# Substitutions in a minibinder against the tail fiber assembly protein Gpg

The target was the tail fiber assembly protein (Gpg) of Escherichia coli.

Target sequence: MMHLKNITAGNPKTKEQYQLTKQFNIKWLYSDDGKNWYEEQKNFQPDTLKMVYDHNGVIICIEKDVSAINPEGASVVELT

Starting binder sequence: SSSLGFSSKELSIISLALILAMVGIDDETIKGQLKELGFTKEQRKEIVDFAKEKKKEYGDSWLDELEEVFEEFKDFVEKVKNR

Here is the predicted structure of the unmutated complex.
Amino acid sequence: MMHLKNITAGNPKTKEQYQLTKQFNIKWLYSDDGKNWYEEQKNFQPDTLKMVYDHNGVIICIEKDVSAINPEGASVVELT
Amino acid sequence: SSSLGFSSKELSIISLALILAMVGIDDETIKGQLKELGFTKEQRKEIVDFAKEKKKEYGDSWLDELEEVFEEFKDFVEKVKNR
């Protein structure tokens, strides 16, 4: 079960990311435990529901396709 | 350039898609970003494949040439959009 909490823009972790952030204003998204949102998407199962909720616990959306989620300012949990 | 008709939000999505491809993020994640631009599944695959071919073409110099790569990528995305 995947659960990425409190996803926000984070500091770049590599020299490449730093330079890309500065040059193109790329917003790298990280969970509060430091996992990269774009790297972690492959770890969600394709047929599970993903629930997106804000820090007040309000459900923003429920999707099967994790690639369709824009998770900034929210948490994403896989319902298995 | 703004002459291509992309909004500021659209340009940020295009930039992100290219950068994710260049750093080796999974293709399905990149294609997901492109859905917001209204592309079909086939169009998204084509766009991602183009970005990966550009990474291969530029090799280790891609970061130094990123402005040129981006302009090429942006032009390709516009062509796909206008089909």

Every structure and binding outcome here came from computation rather than experiment.

1. Model output for I19V with I25G: greatly impaired binding relative to the starting design. Binder I19, in helix 1, had rested against target L20, F24, I26 and W28, while I25, in the following loop, had met target Y38 and E39. The variant could not be placed reliably on the target. Both substitutions removed nonpolar surface, a plausible cause, but their effects could not be separated.

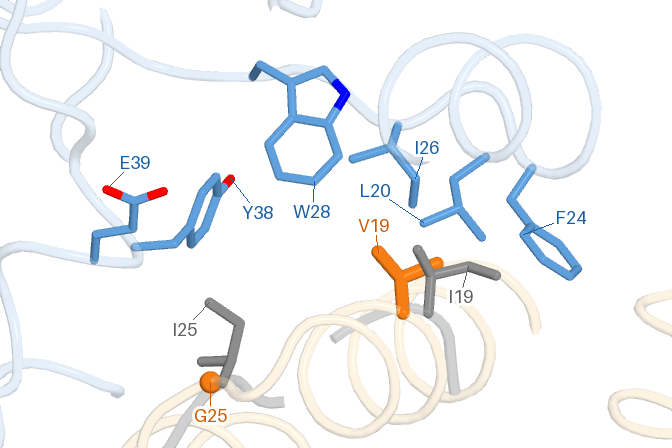
I19V and I25G, with old side chains in gray, new ones in orange, and target L20, F24, I26, W28, Y38 and E39 in blue. Throughout, dashed lines are the polar contacts of just the one model drawn; the text goes by what most predictions agree on, which may be fewer bonds.

2. The next variant combined S15T and E28L. Predicted outcome: loss of affinity. Binder S15 had lain against target F24, and E28, in helix 2, had only grazed target S67. No dependable complex emerged to show whether the branched threonine, the loss of a surface charge or both were responsible.

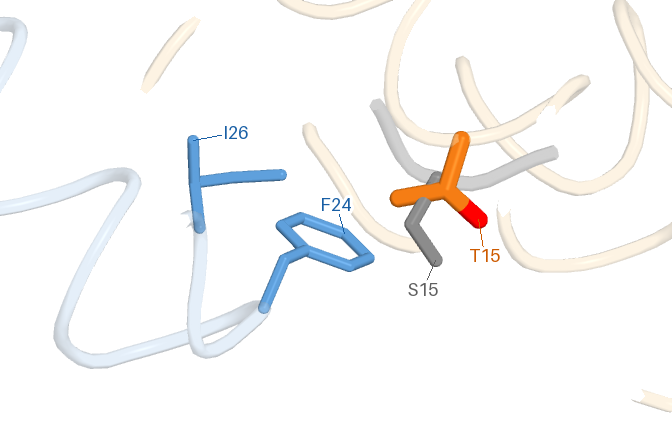
S15T beside target F24 and I26.

3. Effect on affinity, I19Y: essentially none expected. The tyrosine kept target L20 and W28, gave up F24 and I26, and reached E16 and Q17, forming a hydrogen bond to the latter. Contacts also shifted elsewhere, with binder L16 gaining target W28 and binder L20 losing it. The gains and losses apparently balanced, and the substitution was not kept.

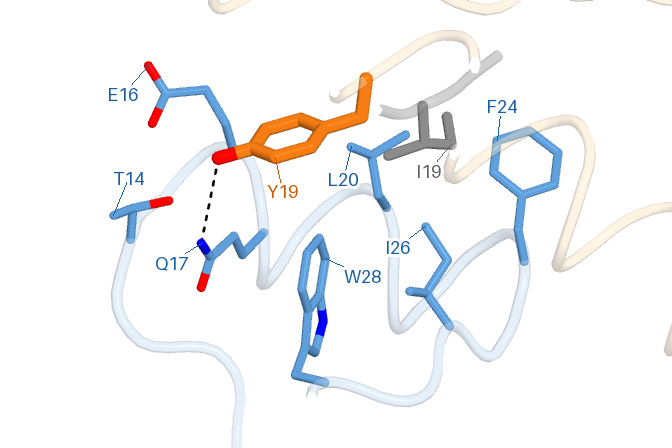
I19Y among target E16, Q17, L20, F24, I26 and W28.

4. Model output for G32N with E67R: much weaker binding. Binder G32, in helix 2, had made only glancing contact with target S67, as had E67, in helix 4, with target Q23. The variant had no convincing bound arrangement. Asparagine may have needed room that glycine did not, but such slight contacts could not explain the loss or assign it to either substitution.

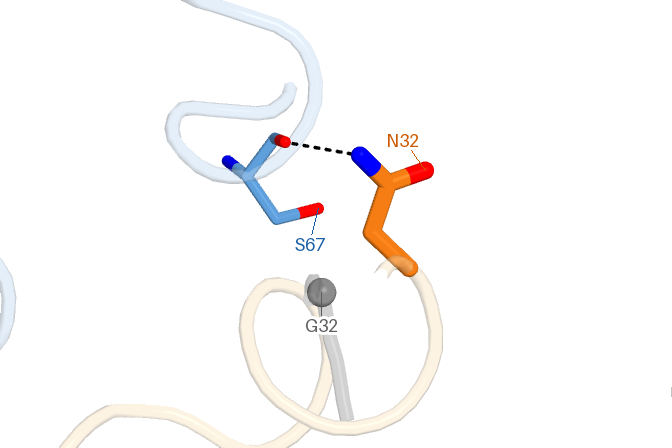
G32N near target S67.

5. Predicted effect on affinity, I25A: strongly detrimental. The binder's loop isoleucine had packed against target Y38 and E39, and with alanine there the binding geometry became uncertain. A lone methyl group probably could not cover the tyrosine ring and the glutamate's carbon chain. Shortening this residue might therefore have been enough to explain the first variant as well.

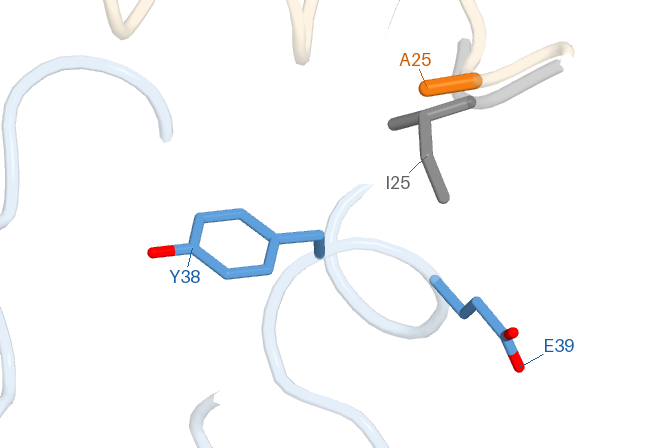
I25A laid onto the earlier design's pose, with target Y38 and E39.

6. Model output for T29F: severely impaired binding. Binder T29, in helix 2, had touched target Y38 and Q41 and formed a hydrogen bond to Q41. Phenylalanine removed the hydroxyl and added a bulky ring. Either change could explain why no reliable complex was found.

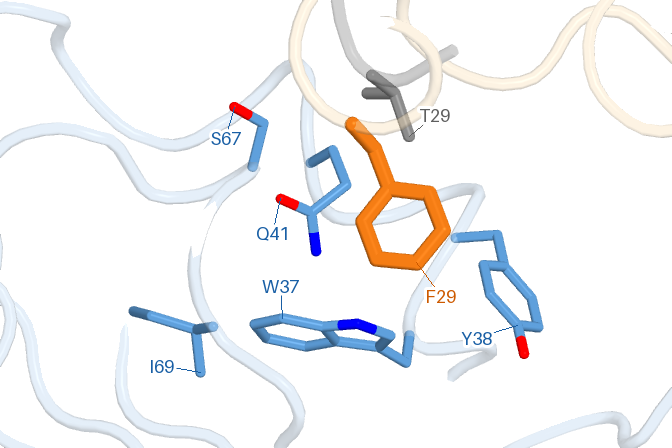
T29F with target W37, Y38, Q41, S67 and I69.

7. The next substitution was L20V. Predicted outcome: a large loss of affinity. Binder L20, in helix 1, had sat against the rings of target W28 and Y38, whereas the variant lacked a well-defined placement. Valine is also nonpolar, but it is shorter and less suited to a helix, so reach or helix stability may have suffered.

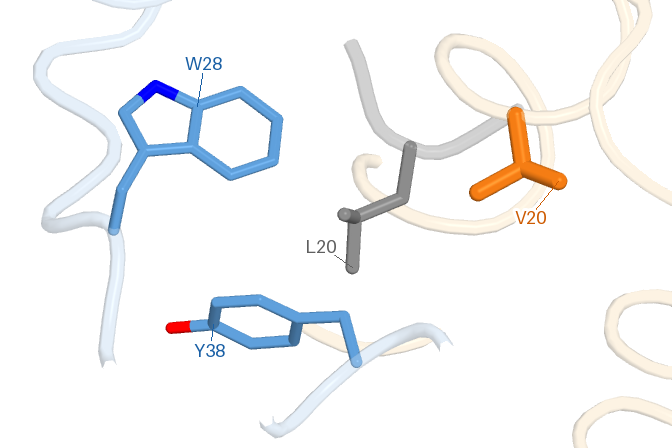
L20V beside target W28 and Y38.

8. Expected effect on affinity, Q33S: detrimental. Binder Q33, in helix 2, had merely brushed target Y38, Q41 and S67, yet the serine variant could not be positioned with confidence. Those light contacts did not readily account for the result.

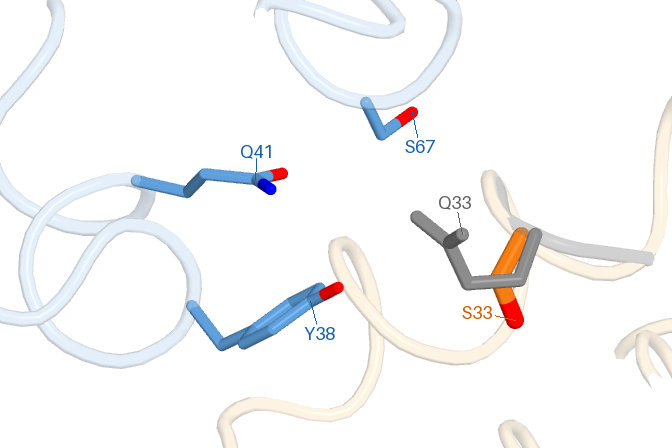
Q33S near target Y38, Q41 and S67.

9. Model output for S15D: impaired binding. The binder's small, neutral serine had adjoined target F24, and aspartate left no trustworthy complex to inspect. A carboxylate held close to the backbone may have been costly to shield from water beside a nonpolar ring.

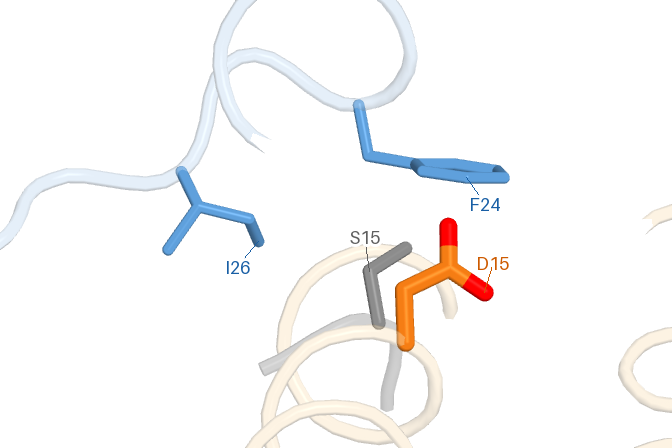
S15D beside target F24 and I26.

10. This variant carried Q33G. Predicted outcome: a large loss of affinity. Glycine removed the binder side chain that had skimmed target Y38, Q41 and S67, and the bound arrangement was unresolved. The penalty exceeded that for serine, which fitted a role for glutamine in supporting helix 2, since serine favors helices less than glutamine and glycine less still.

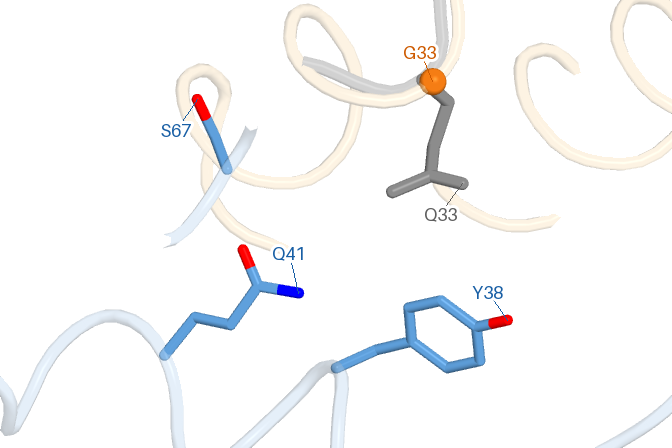
Q33G laid onto the earlier design's pose, with target Y38, Q41 and S67.

11. Predicted effect on affinity, S15K: strongly beneficial. Lysine lay against target F24 as serine had, while binder L20 lost its contact with target W28, so the contacts alone did not explain the gain. Lysine's long carbon chain may have covered the ring while leaving its charge in water, which neither threonine nor aspartate could do. This variant replaced the starting design as the best design so far.

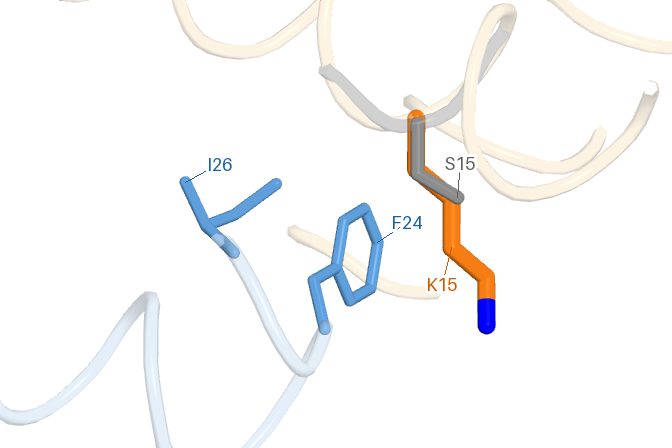
S15K beside target F24 and I26.

12. Model output for G32F with K35Y, added to the S15K design: greatly impaired binding. In helix 2, binder G32 had been just within reach of target S67, and K35 had formed a salt bridge with target D65. No credible complex remained. Tyrosine could not supply the positive charge, and phenylalanine may have crowded the target, but neither substitution was tested alone.

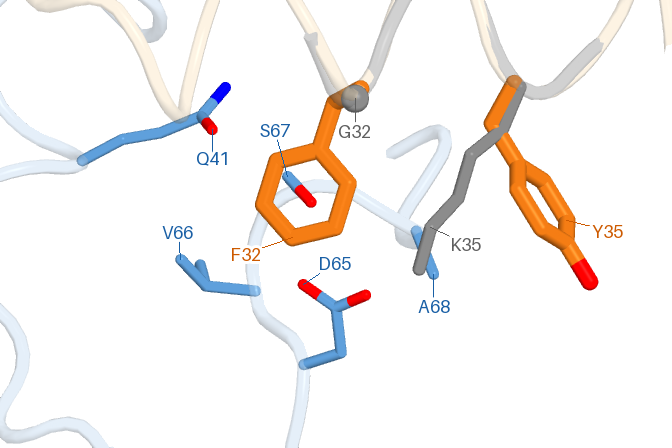
G32F and K35Y laid onto the earlier design's pose, with target Q41, D65, V66, S67 and A68.

13. The next substitution was L16V. Predicted outcome: a steep loss of affinity. Binder L16, in helix 1, had spanned target I26 and Y38, and the variant's position on the target was uncertain. As at binder position 20, a shorter side chain branching close to the backbone seemed a poor replacement for leucine.

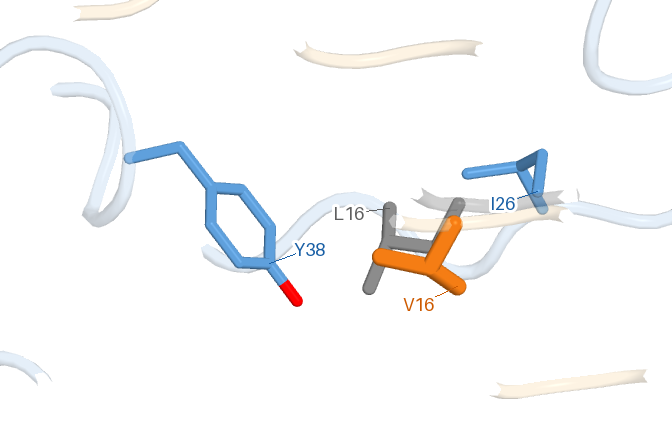
L16V with target I26 and Y38.

14. Expected effect on affinity, L18F with E36K: strongly beneficial. In helix 1, binder L18 had scarcely reached target F24, whereas phenylalanine packed against it. In helix 2, E36 had lacked a steady partner, whereas lysine formed a hydrogen bond to the backbone of target S67. Among other shifts, binder V23 gained target W28, and binder L66 took over target L20 from W62 and L63. Aromatic packing, the hydrogen bond or both could have helped. The two substitutions joined S15K in the best design so far.

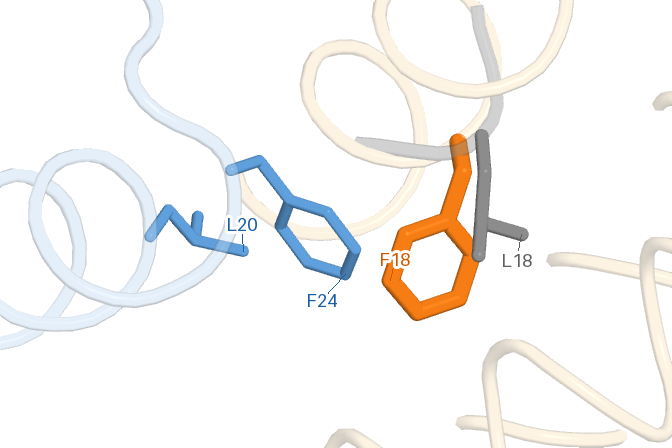
L18F beside target L20 and F24.

15. Model output for D26E: much weaker binding than the best design so far. This binder loop residue touched target K42 both before and after, and its charge was unchanged. Elsewhere, binder W62 regained target L20 and binder L63 lost target K15. These small shifts left the result unexplained, although the shorter aspartate may have better supported the loop's shape.

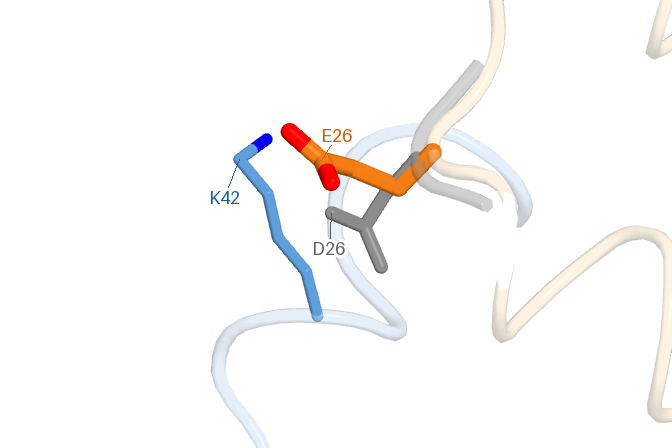
D26E beside target K42.

16. This variant paired L20G with D26N. Predicted outcome: a large loss of affinity. Binder L20 had rested on target Y38, and D26 on target K42, but the variant found no dependable fit. Glycine removed a nonpolar side chain and may have loosened helix 1, while asparagine removed a negative charge beside a lysine. Either could have contributed.

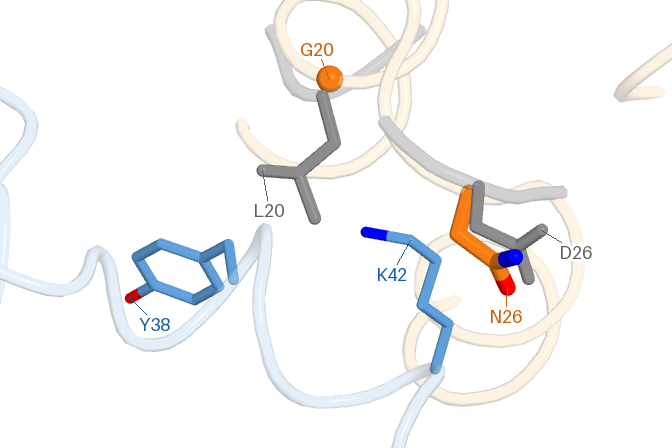
L20G and D26N laid onto the earlier design's pose, with target Y38 and K42.

17. Predicted effect on affinity, I19A: beneficial. Alanine retained target L20 and I26 but no longer reached F24 or W28. Binder F18 gained target L20, binder L20 regained target W28, and binder T29 regained target Y38. Meanwhile, binder L16 lost target I26, V23 lost target W28, and K36 lost its hydrogen bond to target S67. Because tyrosine had been tolerated here in the starting design, smaller was not necessarily better; alanine may instead have let its neighbors settle differently once F18 was present. The substitution was kept.

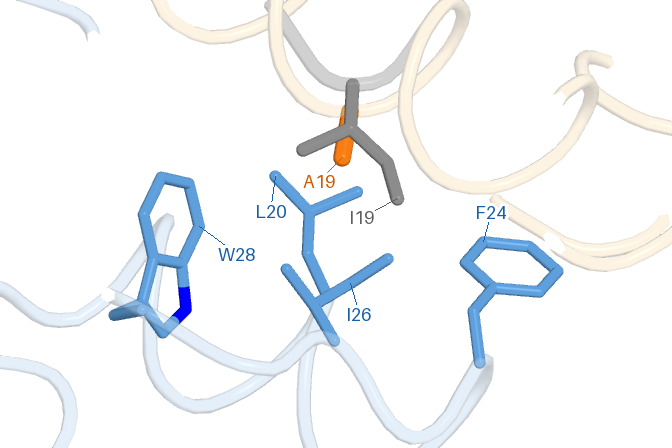
I19A among target L20, F24, I26 and W28.

The best design overall carried S15K, L18F, I19A and E36K. Its interface was modelled with confidence, and it was predicted to bind far better than the starting design.

Final binder sequence: SSSLGFSSKELSIIKLAFALAMVGIDDETIKGQLKKLGFTKEQRKEIVDFAKEKKKEYGDSWLDELEEVFEEFKDFVEKVKNR

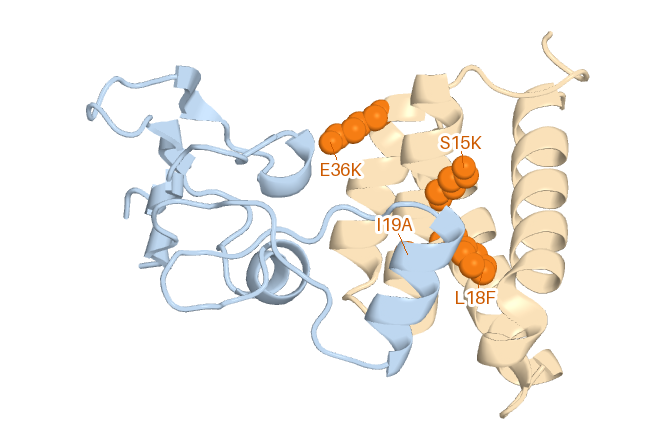
The whole final complex, with the target in pale blue, the binder in pale orange, and the side chains from S15K, L18F, I19A and E36K as orange spheres.

The predictions favored a binder whose helix 1 covered the nonpolar surface formed by target L20, F24, I26, W28 and Y38. On the binder, that meant lysine at 15, leucines at 16 and 20, and alanine at 19 beside phenylalanine at 18, although F18 was introduced only together with K36. In the loop, they favored a large nonpolar residue at 25 against target Y38 and E39, and aspartate at 26 beside target K42.

In helix 2, the favored binder kept a compact threonine at 29 and glutamine at 33, along with G32 and the K35 salt bridge to target D65, though these last two were changed only in paired substitutions. Binder W62, L63, L66 and F70 in helix 4 added packing along target K15 to F24 but were never varied. The predictions argued against shortening binder residues 16, 20, 25 or 33, and against aspartate at 15, glutamate at 26 or a bulky ring at 29.